Scientist: The target is bacterial acyl carrier protein: MTVEKIIEKVNRFLVDEFEVAPELISPEANLQETLELDSLDYIDMVVVLESNFGFKVKPEDFVGINSFQDFYDYVCDRVTAKELV

The starting minibinder is: RRKRHKEERKKTLRSWIRDLISRIKGNPDVVAAVRRVINDDDVDEEELLSAVLILFAIVAKQQ

Backbone model:
Amino acid sequence: MTVEKIIEKVNRFLVDEFEVAPELISPEANLQETLELDSLDYIDMVVVLESNFGFKVKPEDFVGINSFQDFYDYVCDRVTAKELV
Amino acid sequence: RRKRHKEERKKTLRSWIRDLISRIKGNPDVVAAVRRVINDDDVDEEELLSAVLILFAIVAKQQ
Repeated sequence: MTVEKIIEKVNRFLVDEFEVAPELISPEANLQETLELDSLDYIDMVVVLESNFGFKVKPEDFVGINSFQDFYDYVCDRVTAKELV
Repeated sequence: RRKRHKEERKKTLRSWIRDLISRIKGNPDVVAAVRRVINDDDVDEEELLSAVLILFAIVAKQQ
């Protein structure tokens, strides 16, 4: 799966599950502020990630994720690591 | 939107709690209390989340 297809899949579920307006999605924008995430919304994010990509998420994984670009980088790294088994 | 995935969220929270418990050194009373929480089928998501936050703080301090 290419980086571009991973990003498309992520943006699709952000729109579908988290109801963000697609025009608000920008690499530089803050993820939490744009999606208006509370603590349980982060758990929802974990559920959706594991369902869509099949890798496991740990609590500390979100510590470094601030922007949409940080999130894409995280997901791409995890998908690539899974594929290199 | 919050009502979707409720059971999956609880499963994720319990999985995180089990992982965090396995990483804790010491604190046997906390570990025992949290094990009772995750074994209770009626526990709500907010209790599970509170347990995650407590355990994560403990594990982070051990680092």

Colleague: All structures and binding changes here are computational predictions, not measurements.

Scientist: In the first round, is changing the binder's R to M at position 1 likely to harm binding?

Colleague: No, it is predicted to be neutral. This loop arginine forms a salt bridge with target D41 and a hydrogen bond to the backbone of target F18. Methionine trades those for contact with target E17 and D44. The starting design remains the parent, the best design so far, on which each round builds.

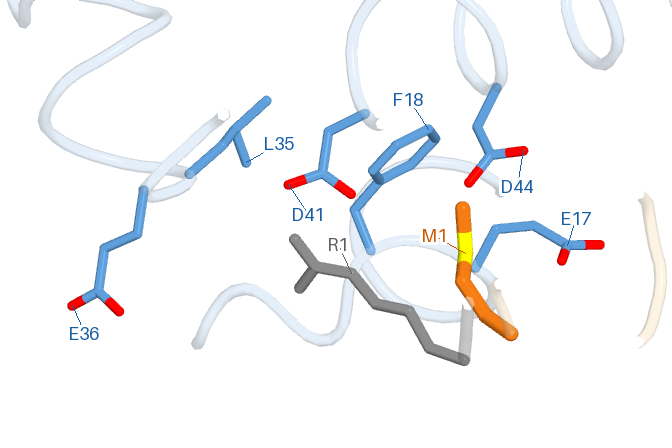
R to M at position 1, with the old side chain gray, the new one orange, and target residues, including E17, F18, D41 and D44, blue. Only one of the repeated predictions is pictured each time, with dashes for its possible hydrogen bonds; the description keeps to bonds found in a majority of the models.

Scientist: How would R to S at position 1, with K to Q at position 10, change engagement with the target?

Colleague: Predicted engagement stays about the same. Serine gives up the arginine's contacts, and position 10, in helix 1, has no stable contact either way. The arginine seems dispensable, and the parent stays.

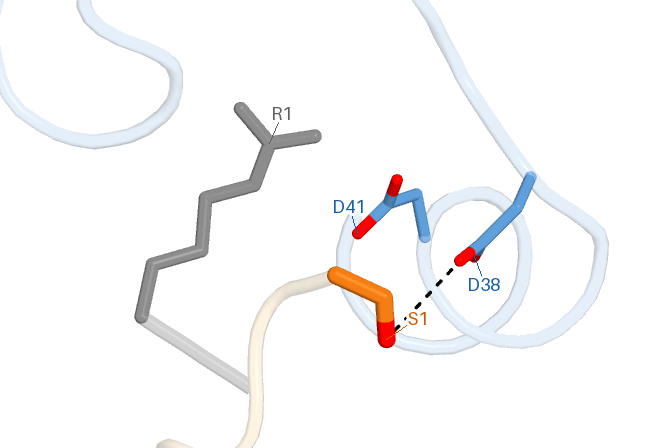
R to S at position 1 near target D38 and D41, with the old binder overlaid on the new pose.

Scientist: Should E to F at position 8 count as a gain in binding?

Colleague: No, it is predicted to lose binding and is dropped. Both side chains rest against target V47 from helix 1, so the contacts don't explain the loss. The bulky ring may simply fit less comfortably.

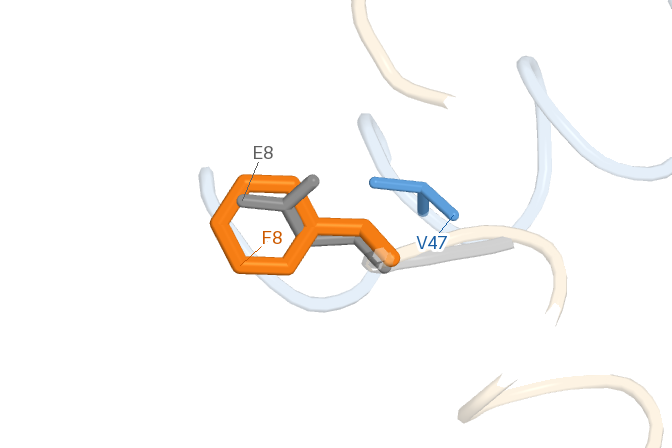
E to F at position 8 beside target V47.

Scientist: Does R to N at position 4 make a better or a worse binder?

Colleague: Neither; the prediction is comparable, so the parent stands. Asparagine loses the salt bridge from helix 1 to target E17, which suggests that this charge pair contributes little.

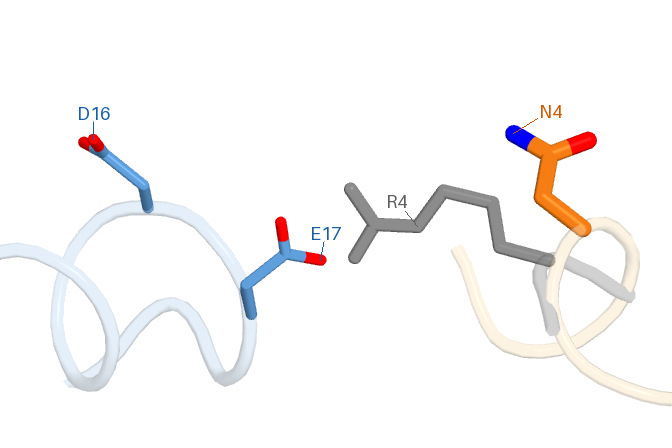
R to N at position 4 near target D16 and E17.

Scientist: Good or bad for binding: W to P at position 16?

Colleague: Very bad, by prediction, and it is discarded. The tryptophan in helix 1 lies against target I43, V46, V57, K58 and P59, and hydrogen-bonds to the backbone of V57. With proline, the binder cannot be placed reliably. Proline removes the broad ring and tends to break helices, and either could be responsible.

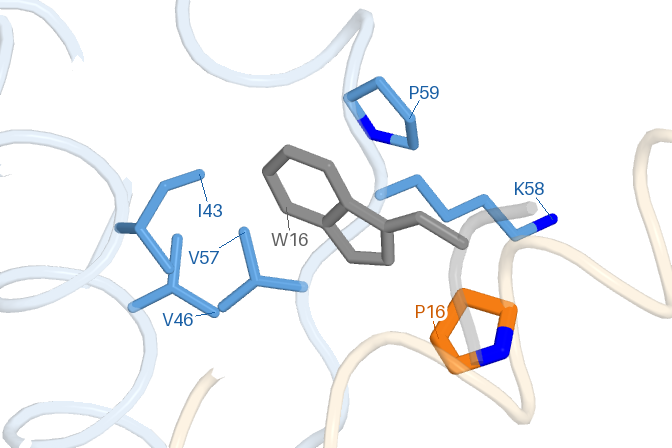
W to P at position 16, overlaid on the parent's pose, with target I43, V46, V57, K58 and P59.

Scientist: Take R to A at position 4, H to R at position 5, W to V at position 16 and E to W at position 45. Is that likely to be harmful?

Colleague: Yes, predicted binding is far worse, so the parent stays. In the parent, these positions respectively pair with target E17, touch target V47, cover the patch around target V46, and graze target L40. The variant has no dependable bound arrangement. Losing the tryptophan again is a plausible cause, but the four substitutions can't be separated.

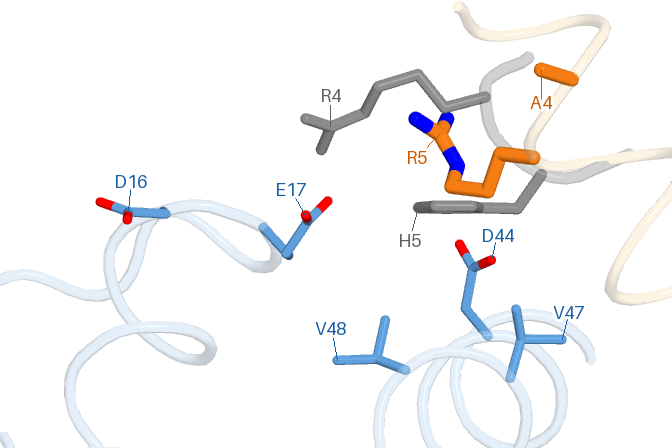
H to R at position 5 and R to A at position 4, overlaid on the parent's pose near target E17, D44 and V47.

Scientist: What would R to S at position 1, plus S to R at position 15, do to engagement?

Colleague: They strengthen predicted engagement, and both enter the new parent. Position 1 again loses its contacts. Position 15 in helix 1, previously without a stable partner, gains a salt bridge to target E50 and a hydrogen bond to the backbone of target V57, despite the positive target K56 nearby. Since serine at position 1 appeared in a neutral pair earlier, I infer that the long arginine helps, though it isn't tested alone.

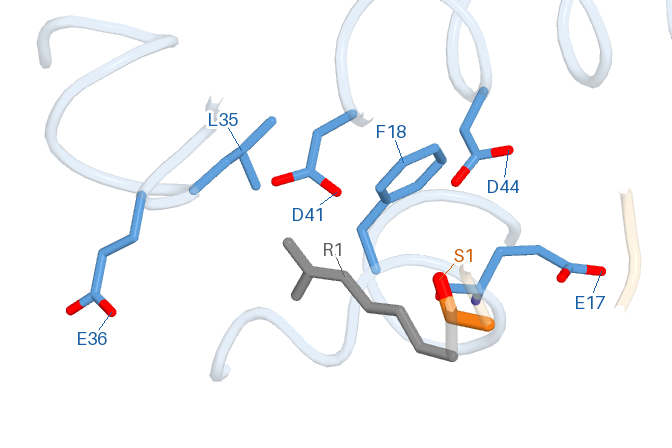
R to S at position 1 near target E17, F18, D41 and D44.

Scientist: Is T to V at position 12 a gain-of-binding substitution?

Colleague: Yes, it gains predicted binding and is carried forward. Both residues sit in helix 1 against target I43 and V46. Valine has nearly the same shape but replaces a hydroxyl with a methyl, which probably suits those nonpolar neighbors better.

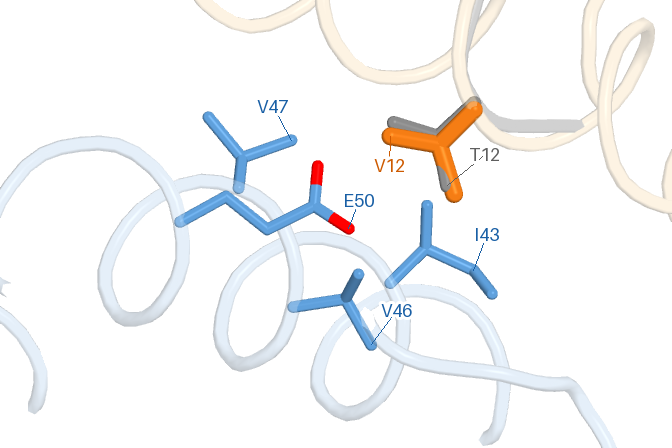
T to V at position 12 with target I43, V46, V47 and E50.

Scientist: Is the binder better or worse with H to L at position 5 and F to L at position 56?

Colleague: Worse, as modelled, so neither is kept. In helix 1, the histidine now only brushes target E17, D44, V47 and V48, whereas leucine settles against V47. In helix 3, the phenylalanine covers target P59, E60 and V63, while leucine reaches only P59. Binder D19 also loses its like-charge approach to target E60. This round alone can't assign the blame.

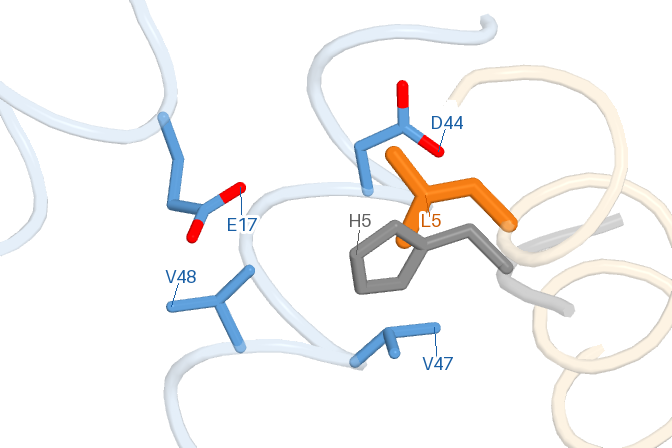
H to L at position 5 near target E17, D44, V47 and V48.

Scientist: Good or bad: H to L at position 5 with E to A at position 8?

Colleague: Bad for predicted binding, and the parent stays. Leucine meets target D44 and V47, and alanine keeps the contact with V47, but binder F56 loses touch with target V63. Leucine at position 5 is common to both of these setbacks, which makes it suspect without isolating it.

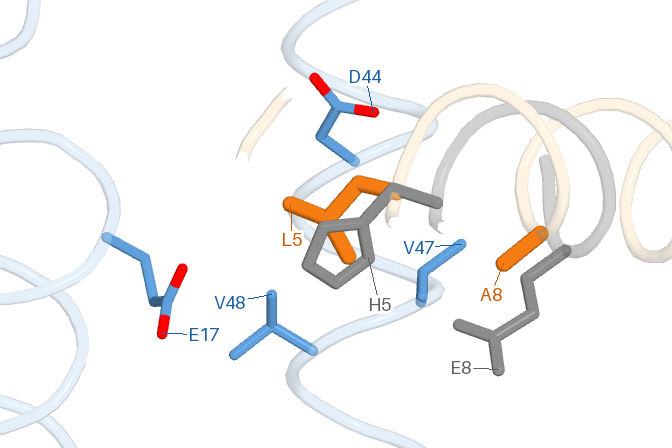
H to L at position 5 and E to A at position 8 near target D44, V47 and V48.

Scientist: Would you expect harm from R to K at position 15, E to T at position 45, E to D at position 46 and F to I at position 56?

Colleague: Yes, a large predicted loss, so the set is rejected. Lysine keeps the bridge to target E50 and avoids target K56, but loses the hydrogen bond to target V57. In helix 3, position 45 still contacts target L40, position 46 still skims it, and isoleucine retains only target P59. Binder L49 parts from target L40, and binder D19 from target E60. Several small losses may add up.

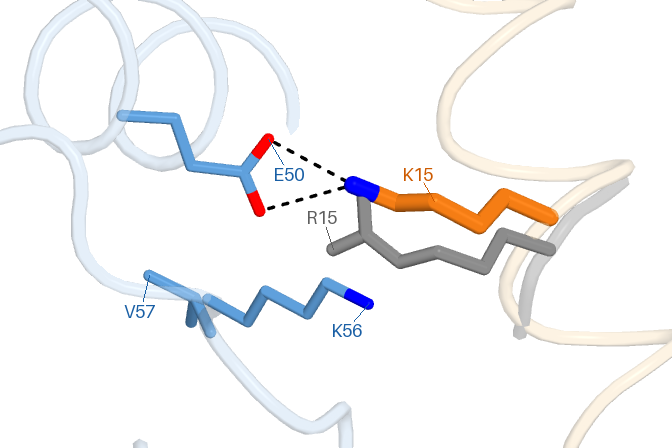
R to K at position 15 with target E50, K56 and V57.

Scientist: How does F to L at position 56 alone affect engagement?

Colleague: Computed engagement is essentially unchanged, and the parent stands. Leucine holds target P59 and E60 but not V63, and binder L49 and D19 again part from target L40 and E60. The ring appears optional, so the earlier loss with two leucines probably reflects position 5 or the combination.

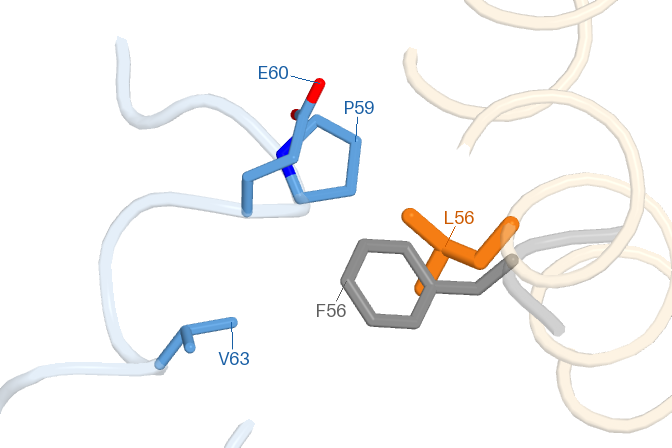
F to L at position 56 with target P59, E60 and V63.

Scientist: Does L to M at position 13, together with F to L at position 56, gain binding?

Colleague: No, the prediction is neutral, and neither is kept. Methionine in helix 1 touches target I43 as leucine did, consistent with a conservative nonpolar swap. Position 56 reaches only target P59, while binder R15 adds contact with target K56.

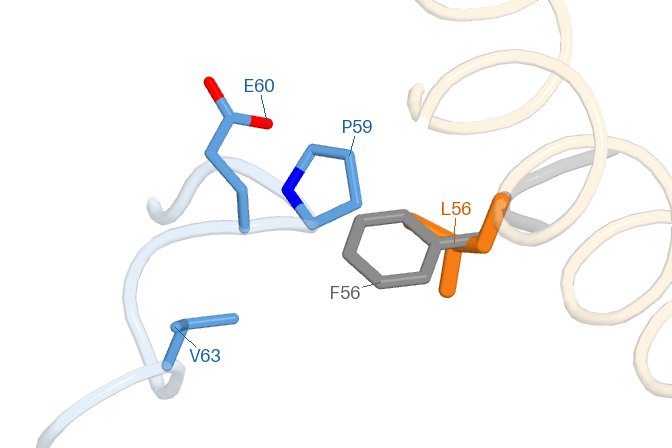
F to L at position 56 beside target P59, E60 and V63.

Scientist: Better or worse with E to K at position 8, R to Q at position 15, D to L at position 19 and F to R at position 56?

Colleague: A worse binder is predicted, so the parent holds. Lysine still meets target V47. Leucine in helix 1 swaps a like-charge approach to target E60 for contact with target K58 and P59. However, glutamine loses the links to target E50 and V57 and merely grazes target K56, while the new arginine hardly reaches target P59. Those losses may outweigh the added contact.

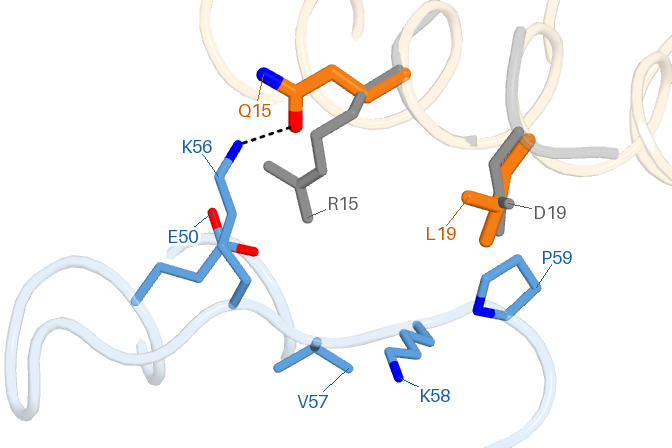
R to Q at position 15 and D to L at position 19 with target E50, K56, V57, K58 and P59.

Scientist: Good or bad: H to F at position 5, L to M at position 13, N to H at position 27 and F to L at position 56?

Colleague: Neither, by prediction, and the parent stays. Phenylalanine lies more fully against target D44, V47 and V48, methionine keeps target I43, and loop position 27 has no stable contact either way. Position 56 retains only target P59, and binder L49 and D19 part from target L40 and E60. Gains and losses may cancel.

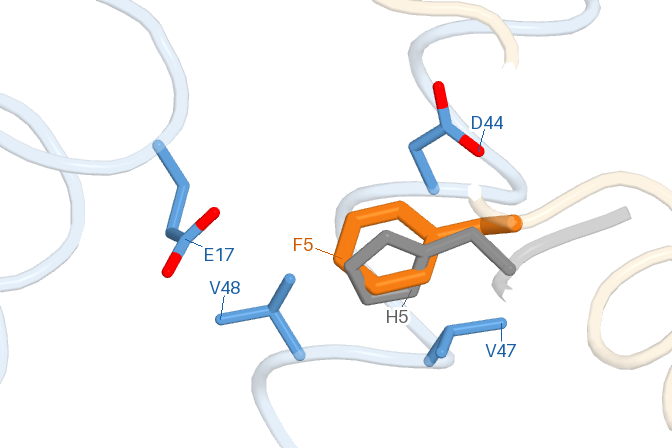
H to F at position 5 near target E17, D44, V47 and V48.

Scientist: Is harm likely from R to Y at position 4, E to A at position 8, L to M at position 13 and A to L at position 60?

Colleague: No, a benefit is predicted, and all four join the parent. The contacts don't explain it. Positions 8 and 13 still touch target V47 and I43, respectively. Position 4 has no lasting contact before or after this change, nor does position 60 in helix 3. Helix stability or a subtler fit might contribute, but no single substitution can take the credit.

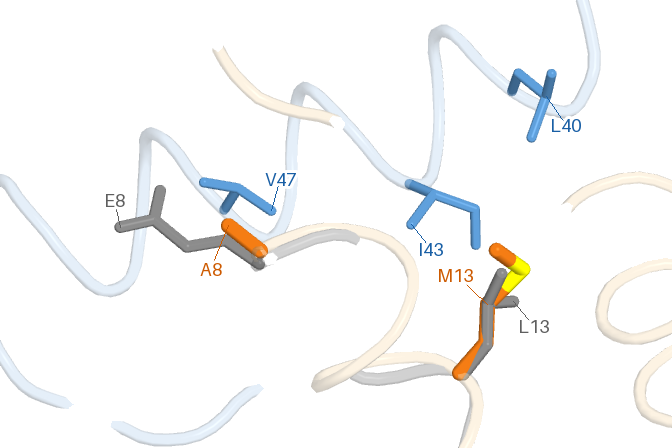
L to M at position 13 and E to A at position 8 with target L40, I43 and V47.

Scientist: How would V to P at position 30 change engagement?

Colleague: It greatly weakens predicted engagement and is discarded. The valine has no stable target contact, yet the variant yields no trustworthy complex. Proline probably disrupts helix 2, and with it the fold supporting the binding helices.

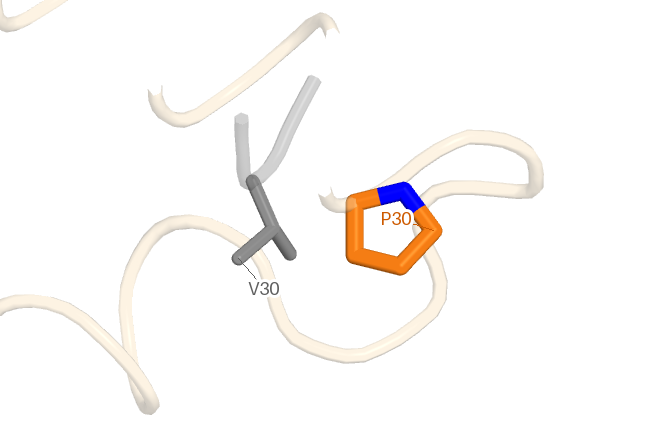
V to P at position 30, overlaid on the parent's pose.

Scientist: Which design is best overall?

Colleague: The current parent, predicted to bind far better than the start, with a confidently modelled interface. It carries the new residues S1, Y4, A8, V12, M13, R15 and L60: SRKYHKEARKKVMRRWIRDLISRIKGNPDVVAAVRRVINDDDVDEEELLSAVLILFAIVLKQQ

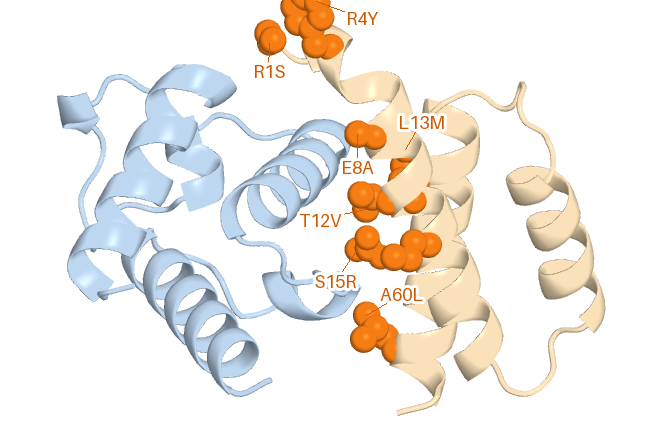
The final complex, with the target pale blue, the binder pale orange, and side chains that differ from the start as orange spheres.

Scientist: What does this target want from a binder?

Colleague: The predictions favor a helix laying nonpolar side chains along target I43, V46 and V47. That means a broad tryptophan at binder position 16, which also bonds to the backbone of target V57, valine over threonine at 12, and methionine or leucine at 13. Binder L20, L49 and F56 extend the surface across target P59, L40 and V63, with leucine tolerated at 56.

Around that patch, the favored design meets acidic residues with arginine. Binder R15 pairs with target E50 while also reaching the V57 backbone. Binder R2 pairs with target D38 and D41, binder R9 with target D44, and binder R23 with target E60, although those three arginines are never varied. The ones at positions 1 and 4 appear dispensable.

The predictions argue against proline in the helices and phenylalanine at position 8. Less directly, from combined substitutions, they also disfavor leucine at position 5 and giving up binder R15 or W16.